Client: The target is a bacterial GNAT family N-acetyltransferase: MELETSRLIIRDYNLEDLEDASEFLLNEETMHFIPEKFKTKQEVMEFIEVQSQEAKFFPVVLKEEGKVIGHLSFEPFFGDHSYEIGWVFHEGYHQKGYAKEASNSLLDYGFSKLNIHRVIATCQPENPGSWRLMESLGMRKEGDFKQCIPVGDSWWNEYYYAILKEEWPT

The starting minibinder is: MKREMTEEDLERAEERALAKSKNRMPDFDPDGNPAANPGRFLRFMRLFQFVLLAELIKWAREQEQ

Consultant: All structures and binding effects here are computed predictions, not experimental measurements.

Client: Does binding get worse or better with binder changes Gly39 to Arg and Arg40 to Trp?

Consultant: Much worse, the predictions say. In the binder's second helix, Gly39 has no steady contact, while Arg40 rests against target Pro35 and Ile149. The variant cannot be placed reliably, so its contacts are unknown and neither change can be singled out.

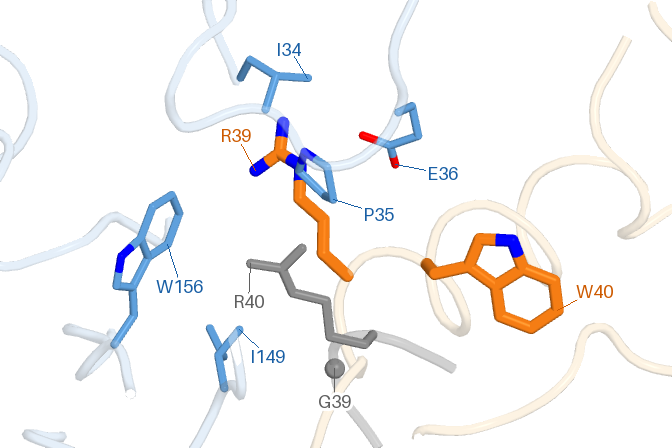
Gly39 to Arg and Arg40 to Trp are overlaid on the earlier pose, with old side chains gray, new ones orange, and target residues, including Pro35 and Ile149, blue. Only one of the repeated predictions is pictured each time, with dashes for its possible hydrogen bonds; a bond that most other predictions lack is treated as absent in the text.

Client: Do Arg46 to Ser and Phe50 to Ala weaken or strengthen the grip?

Consultant: They weaken the predicted grip greatly. Binder Arg46, in the second helix, forms salt bridges with target Glu75 and Glu84 and hydrogen-bonds to the Pro76 backbone. Binder Phe50 covers target Val50. The short replacements probably cannot reach these partners, and no dependable complex emerges.

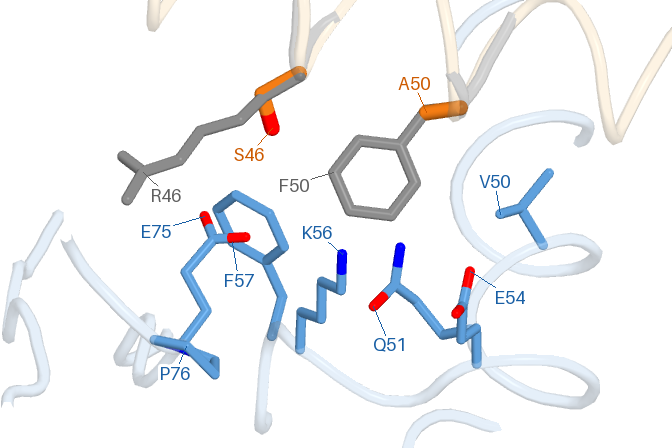
Arg46 to Ser and Phe50 to Ala are overlaid on the earlier pose near target Val50, Glu75 and Pro76.

Client: Verdict on Asn37 to Thr with Arg61 to Tyr?

Consultant: Predicted to be highly detrimental. The binder's loop residue Asn37 hydrogen-bonds to the backbone of target Cys148, and its second-helix Arg61 pairs with target Glu49. Threonine branches close to the backbone and tyrosine is uncharged, which may explain why the variant's placement is uncertain.

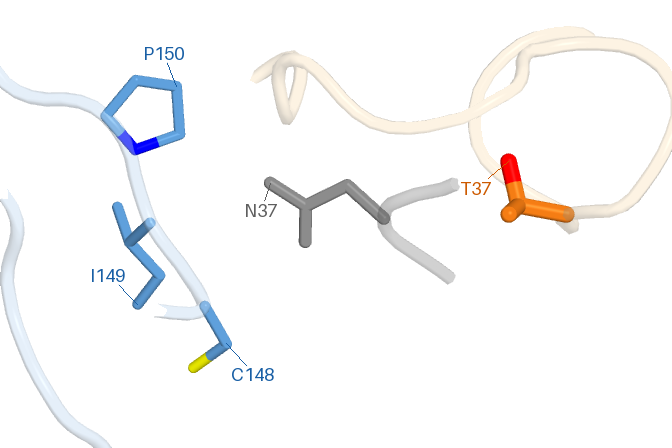
Asn37 to Thr is superimposed on the earlier pose beside target Cys148, Ile149 and Pro150.

Client: Is binding worse or better with Arg40 to Met and Arg46 to Ala?

Consultant: Far worse, as modelled, with no trustworthy arrangement. Methionine could plausibly keep nonpolar contact with target Pro35 and Ile149, but alanine cannot replace the salt bridges to target Glu75 and Glu84.

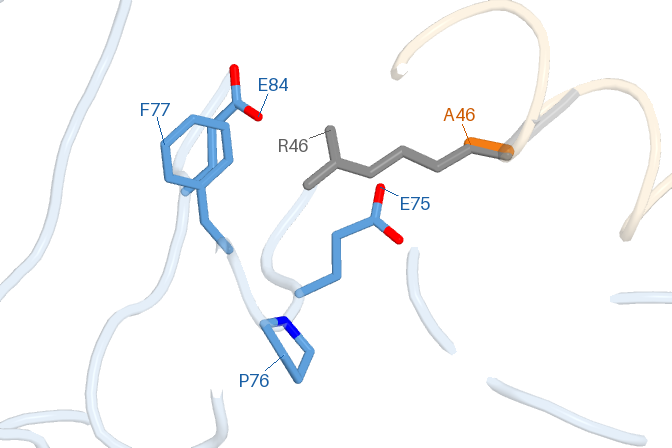
Arg46 to Ala is overlaid on the earlier pose near target Glu75, Pro76 and Glu84.

Client: Do Asn23 to Trp and Arg43 to Asp loosen or tighten the hold?

Consultant: They loosen the computed hold sharply. Binder Asn23, in the first helix, makes a backbone hydrogen bond with target Lys39. Binder Arg43, in the second, lies against target Pro35 and pairs with Glu36. The new geometry is unresolved, but aspartate would probably repel that glutamate.

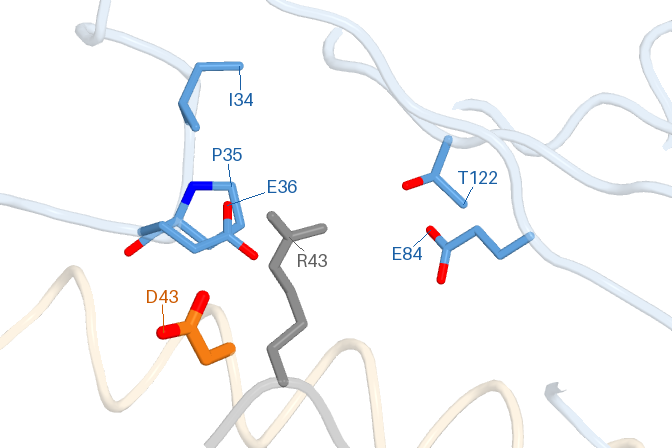
Arg43 to Asp appears with target Pro35, Glu36 and Glu84.

Client: Verdict on Leu47 to Arg with Ile57 to Thr?

Consultant: Strongly detrimental in the prediction. On the binder's second helix, Leu47 leans on target Glu36, while Ile57 only grazes target Glu49 and Gln53. Arginine near glutamate sounds attractive, yet no convincing complex results. The contacts do not explain why.

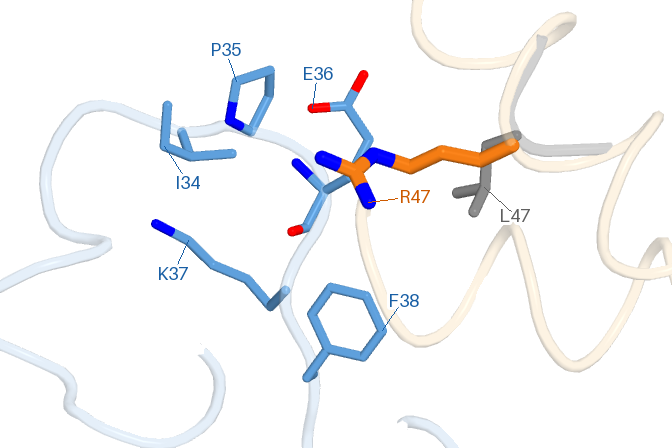
Leu47 to Arg is laid over the earlier pose beside target Glu36, Lys37 and Phe38.

Client: Does binding get worse or better with Asn23 to Asp and Met25 to Gly?

Consultant: Much worse is the expectation, and the binding position is unclear. Met25, in the binder's loop, nestles against target Pro35 and Glu36. Glycine removes that side chain and may loosen the loop, while any attraction between the new aspartate and target Lys39 seems insufficient.

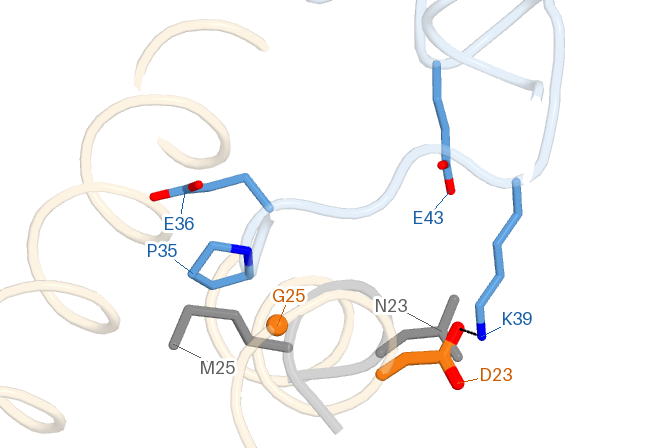
Asn23 to Asp and Met25 to Gly appear with target Pro35, Glu36 and Lys39.

Client: Do Arg40 to Trp and Phe50 to Arg weaken or strengthen the grip?

Consultant: They strengthen the predicted grip greatly, and this design replaces the start as the running best. Binder Trp40 keeps target Pro35 and Ile149 and adds Val151 and Trp156, a nonpolar patch suited to a broad ring. Binder Arg50 keeps target Val50 and adds Phe57. Binder Asn37 trades its hydrogen bond for contact with target Ile149. Neither change earns sole credit, since Trp40 fares badly alongside Arg39 and Phe50.

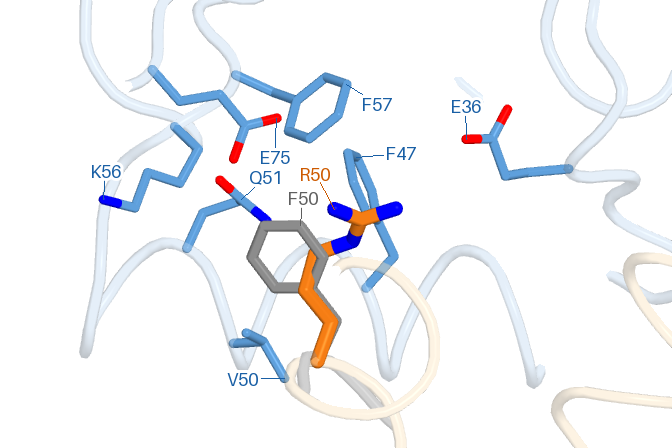
Phe50 to Arg is shown among target Phe47, Val50 and Phe57.

Client: Verdict on Arg24 to Trp with Asn37 to Tyr?

Consultant: Predicted to be very detrimental against the new running best. Binder Arg24, in the first helix, hydrogen-bonds to the backbone of target Lys37 and lies along Phe38 and Glu43. Binder Asn37 touches target Ile149 and Pro150. Bulky rings may fit poorly here, though no reliable structure shows how.

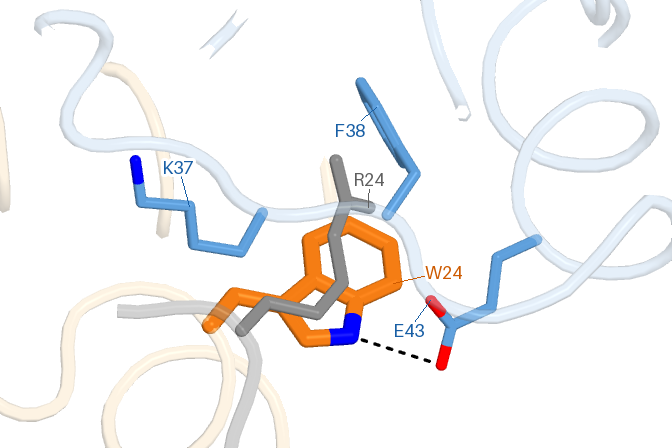
Arg24 to Trp appears beside target Lys37, Phe38 and Glu43.

Client: Is binding worse or better with Gly39 to Leu and Leu47 to His?

Consultant: Far worse, as computed. Where glycine only brushes target Tyr160, leucine reaches Phe77, and histidine keeps the contact with target Glu36. Salt bridges appear elsewhere, but binder Arg24 loses a hydrogen bond to target Lys37 and its contact with Phe38, and binder Asn37 leaves target Ile149. Added bulk may shift the fit.

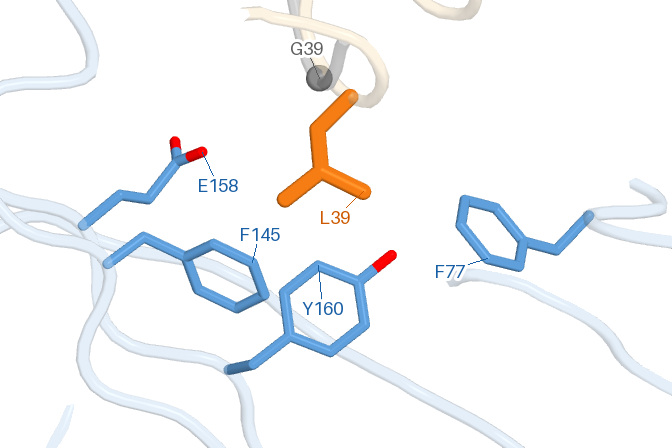
Gly39 to Leu is shown near target Phe77 and Tyr160.

Client: Do Asn37 to Ile and Trp40 to Ala loosen or tighten the hold?

Consultant: They loosen the modelled hold severely. Binder position 37 moves from target Ile149 and Pro150 to Cys148 and Trp155. Alanine merely skims target Cys148, abandoning the patch that tryptophan covers. New polar contacts elsewhere apparently cannot compensate.

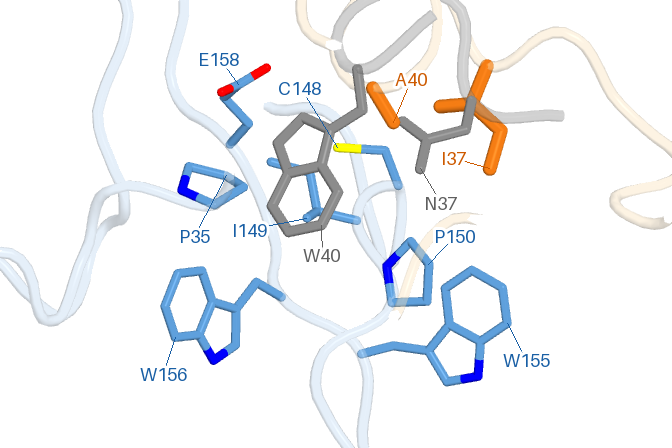
Asn37 to Ile and Trp40 to Ala appear with target Cys148, Ile149, Trp155 and Trp156.

Client: Verdict on Arg24 to His with Arg43 to Val?

Consultant: Highly detrimental, by prediction, with no credible placement. Histidine may be too short to copy arginine's hydrogen bonding to target Lys37, and valine cannot form the salt bridge with target Glu36.

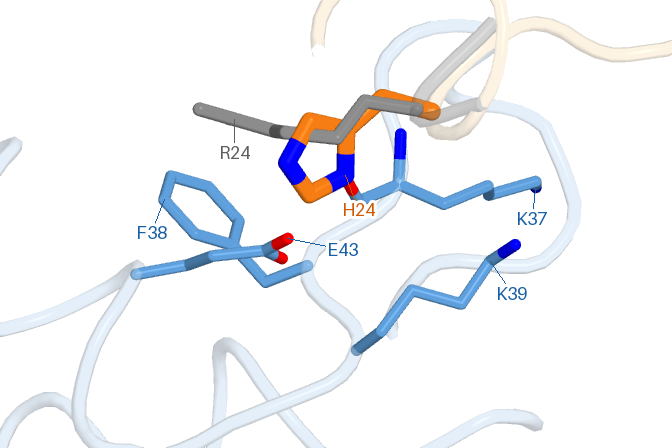
Arg24 to His is overlaid on the earlier pose near target Lys37, Phe38 and Glu43.

Client: Does binding get worse or better with Asn23 to Trp and Arg43 to Ile?

Consultant: Much worse, as predicted, and the new contacts are uncertain. Isoleucine would not repel target Glu36 as aspartate might, but it still forfeits the salt bridge. Both designs also put tryptophan near target Lys39, so the cause stays ambiguous.

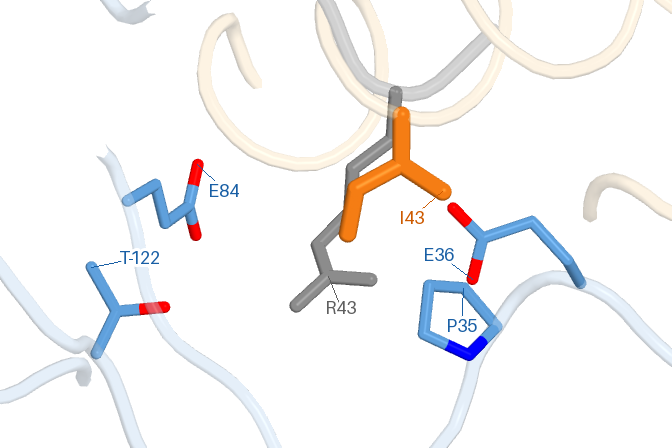
Arg43 to Ile is superimposed on the earlier pose beside target Pro35 and Glu36.

Client: Do Arg24 to Met and Trp40 to Ala weaken or strengthen the grip?

Consultant: They weaken the expected grip drastically, leaving no clear binding arrangement. Methionine's side chain cannot donate a hydrogen bond to target Lys37, and alanine is probably too small to span target Pro35, Ile149, Val151 and Trp156.

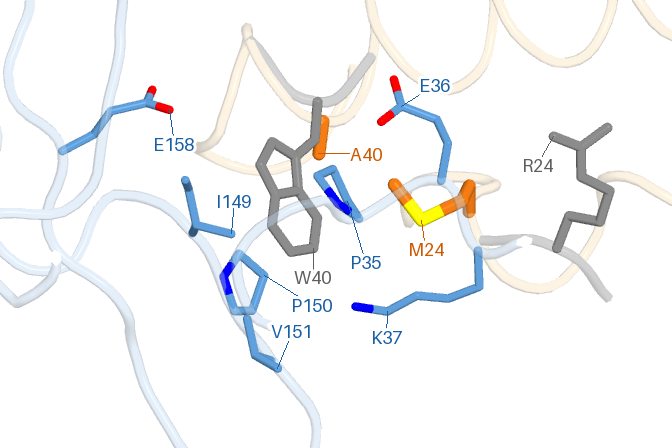
Arg24 to Met and Trp40 to Ala are overlaid on the earlier pose near target Pro35, Lys37 and Ile149.

Client: Verdict on Arg24 to Met with Arg50 to Lys?

Consultant: Computed to be very detrimental, with the geometry in doubt. Lysine keeps the charge but lacks arginine's flat end, which may suit target Phe57. However, losing the arginine beside target Lys37 could account for the whole drop.

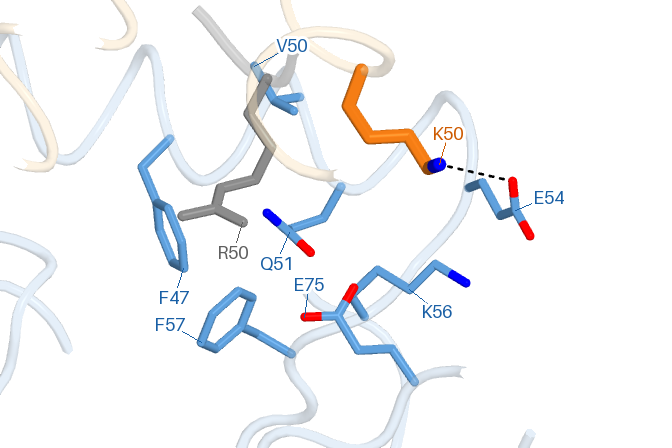
Arg50 to Lys is shown among target Phe47, Val50 and Phe57.

Client: Is binding worse or better with Asn37 to Phe and Arg61 to Trp?

Consultant: Far worse in the prediction. Phenylalanine may crowd the loop against target Ile149 and Pro150, and tryptophan gives up the charge pairing with target Glu49. Without a dependable structure, either explanation is tentative.

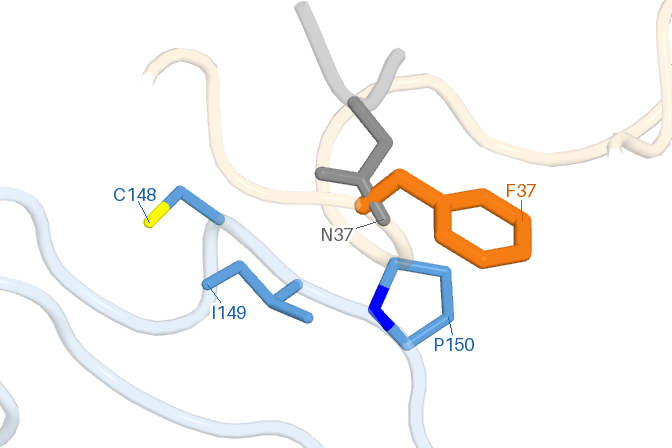
Asn37 to Phe is laid over the earlier pose beside target Cys148, Ile149 and Pro150.

Client: Do Leu47 to Phe and Leu53 to Phe loosen or tighten the hold?

Consultant: They loosen the predicted hold greatly. Both second-helix rings keep the leucines' target partners, Glu36 for position 47 and Val50 and Gln53 for position 53. Despite polar gains elsewhere, binder Met25, Asn37 and Trp40 lose target Glu36, Ile149 and Val151, respectively. The larger rings may disturb the binder's seating.

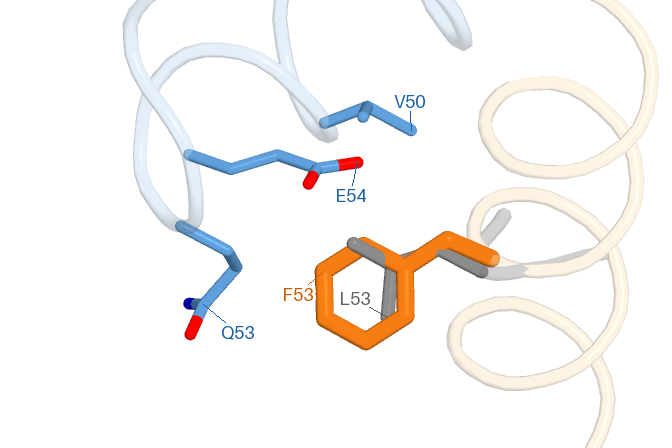
Leu53 to Phe appears with target Val50, Gln53 and Glu54.

Client: Verdict on Ala13 to Leu with Leu53 to Ala?

Consultant: Beneficial, as predicted, so both join the running best. Binder position 13, in the first helix, has no lasting target contact before or after. Binder Ala53 keeps target Val50 but releases Gln53. Binder Arg24 gains a salt bridge with target Glu43, and binder Arg50 reaches target Phe47. Alanine may allow closer seating, or leucine may support the fold; their effects are not separated.

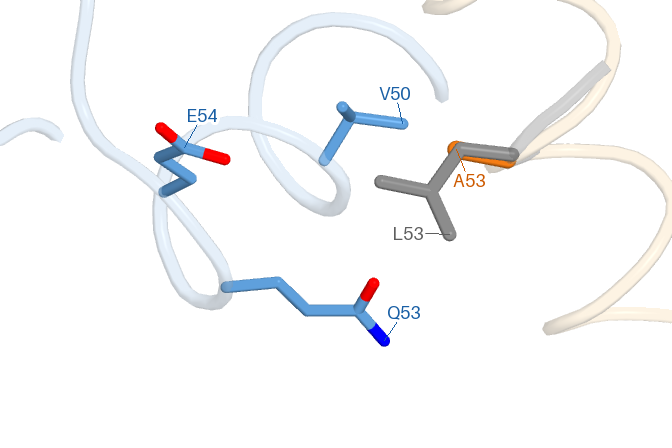
Leu53 to Ala appears with target Val50, Gln53 and Glu54.

Client: Which design is best overall?

Consultant: The one carrying Ala13 to Leu, Arg40 to Trp, Phe50 to Arg and Leu53 to Ala. It has a confidently modelled interface and is predicted to be far better than the start: MKREMTEEDLERLEERALAKSKNRMPDFDPDGNPAANPGWFLRFMRLFQRVLAAELIKWAREQEQ

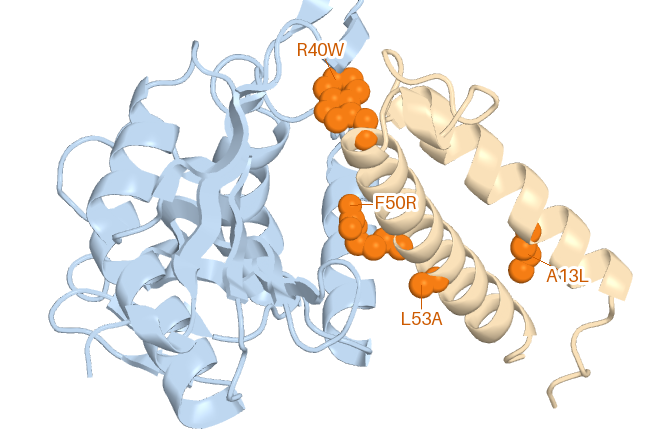
The final complex shows the target in pale blue and the binder in pale orange, with side chains that differ from the start as orange spheres.

Client: What does this target want from a binder?

Consultant: The predictions favor a broad aromatic side chain at binder position 40, against target Pro35, Ile149, Val151 and Trp156, together with arginine at binder position 50, against target Phe47, Val50 and Phe57. They also favor keeping binder arginines opposite the target's acids: Arg24 at Glu43 and the Lys37 backbone, Arg43 at Glu36, Arg46 at Glu75 and Glu84, and Arg61 at Glu49. Around these, they favor retaining binder Met25, Asn37, Gly39 and Leu47, with a small Ala53 accompanied by Leu13.

They disfavor removing those arginines, shrinking Trp40, or adding bulk at binder positions 37, 39, 47 and 53, even when new contacts appear. Because the changes come in pairs, each single-position preference remains an inference.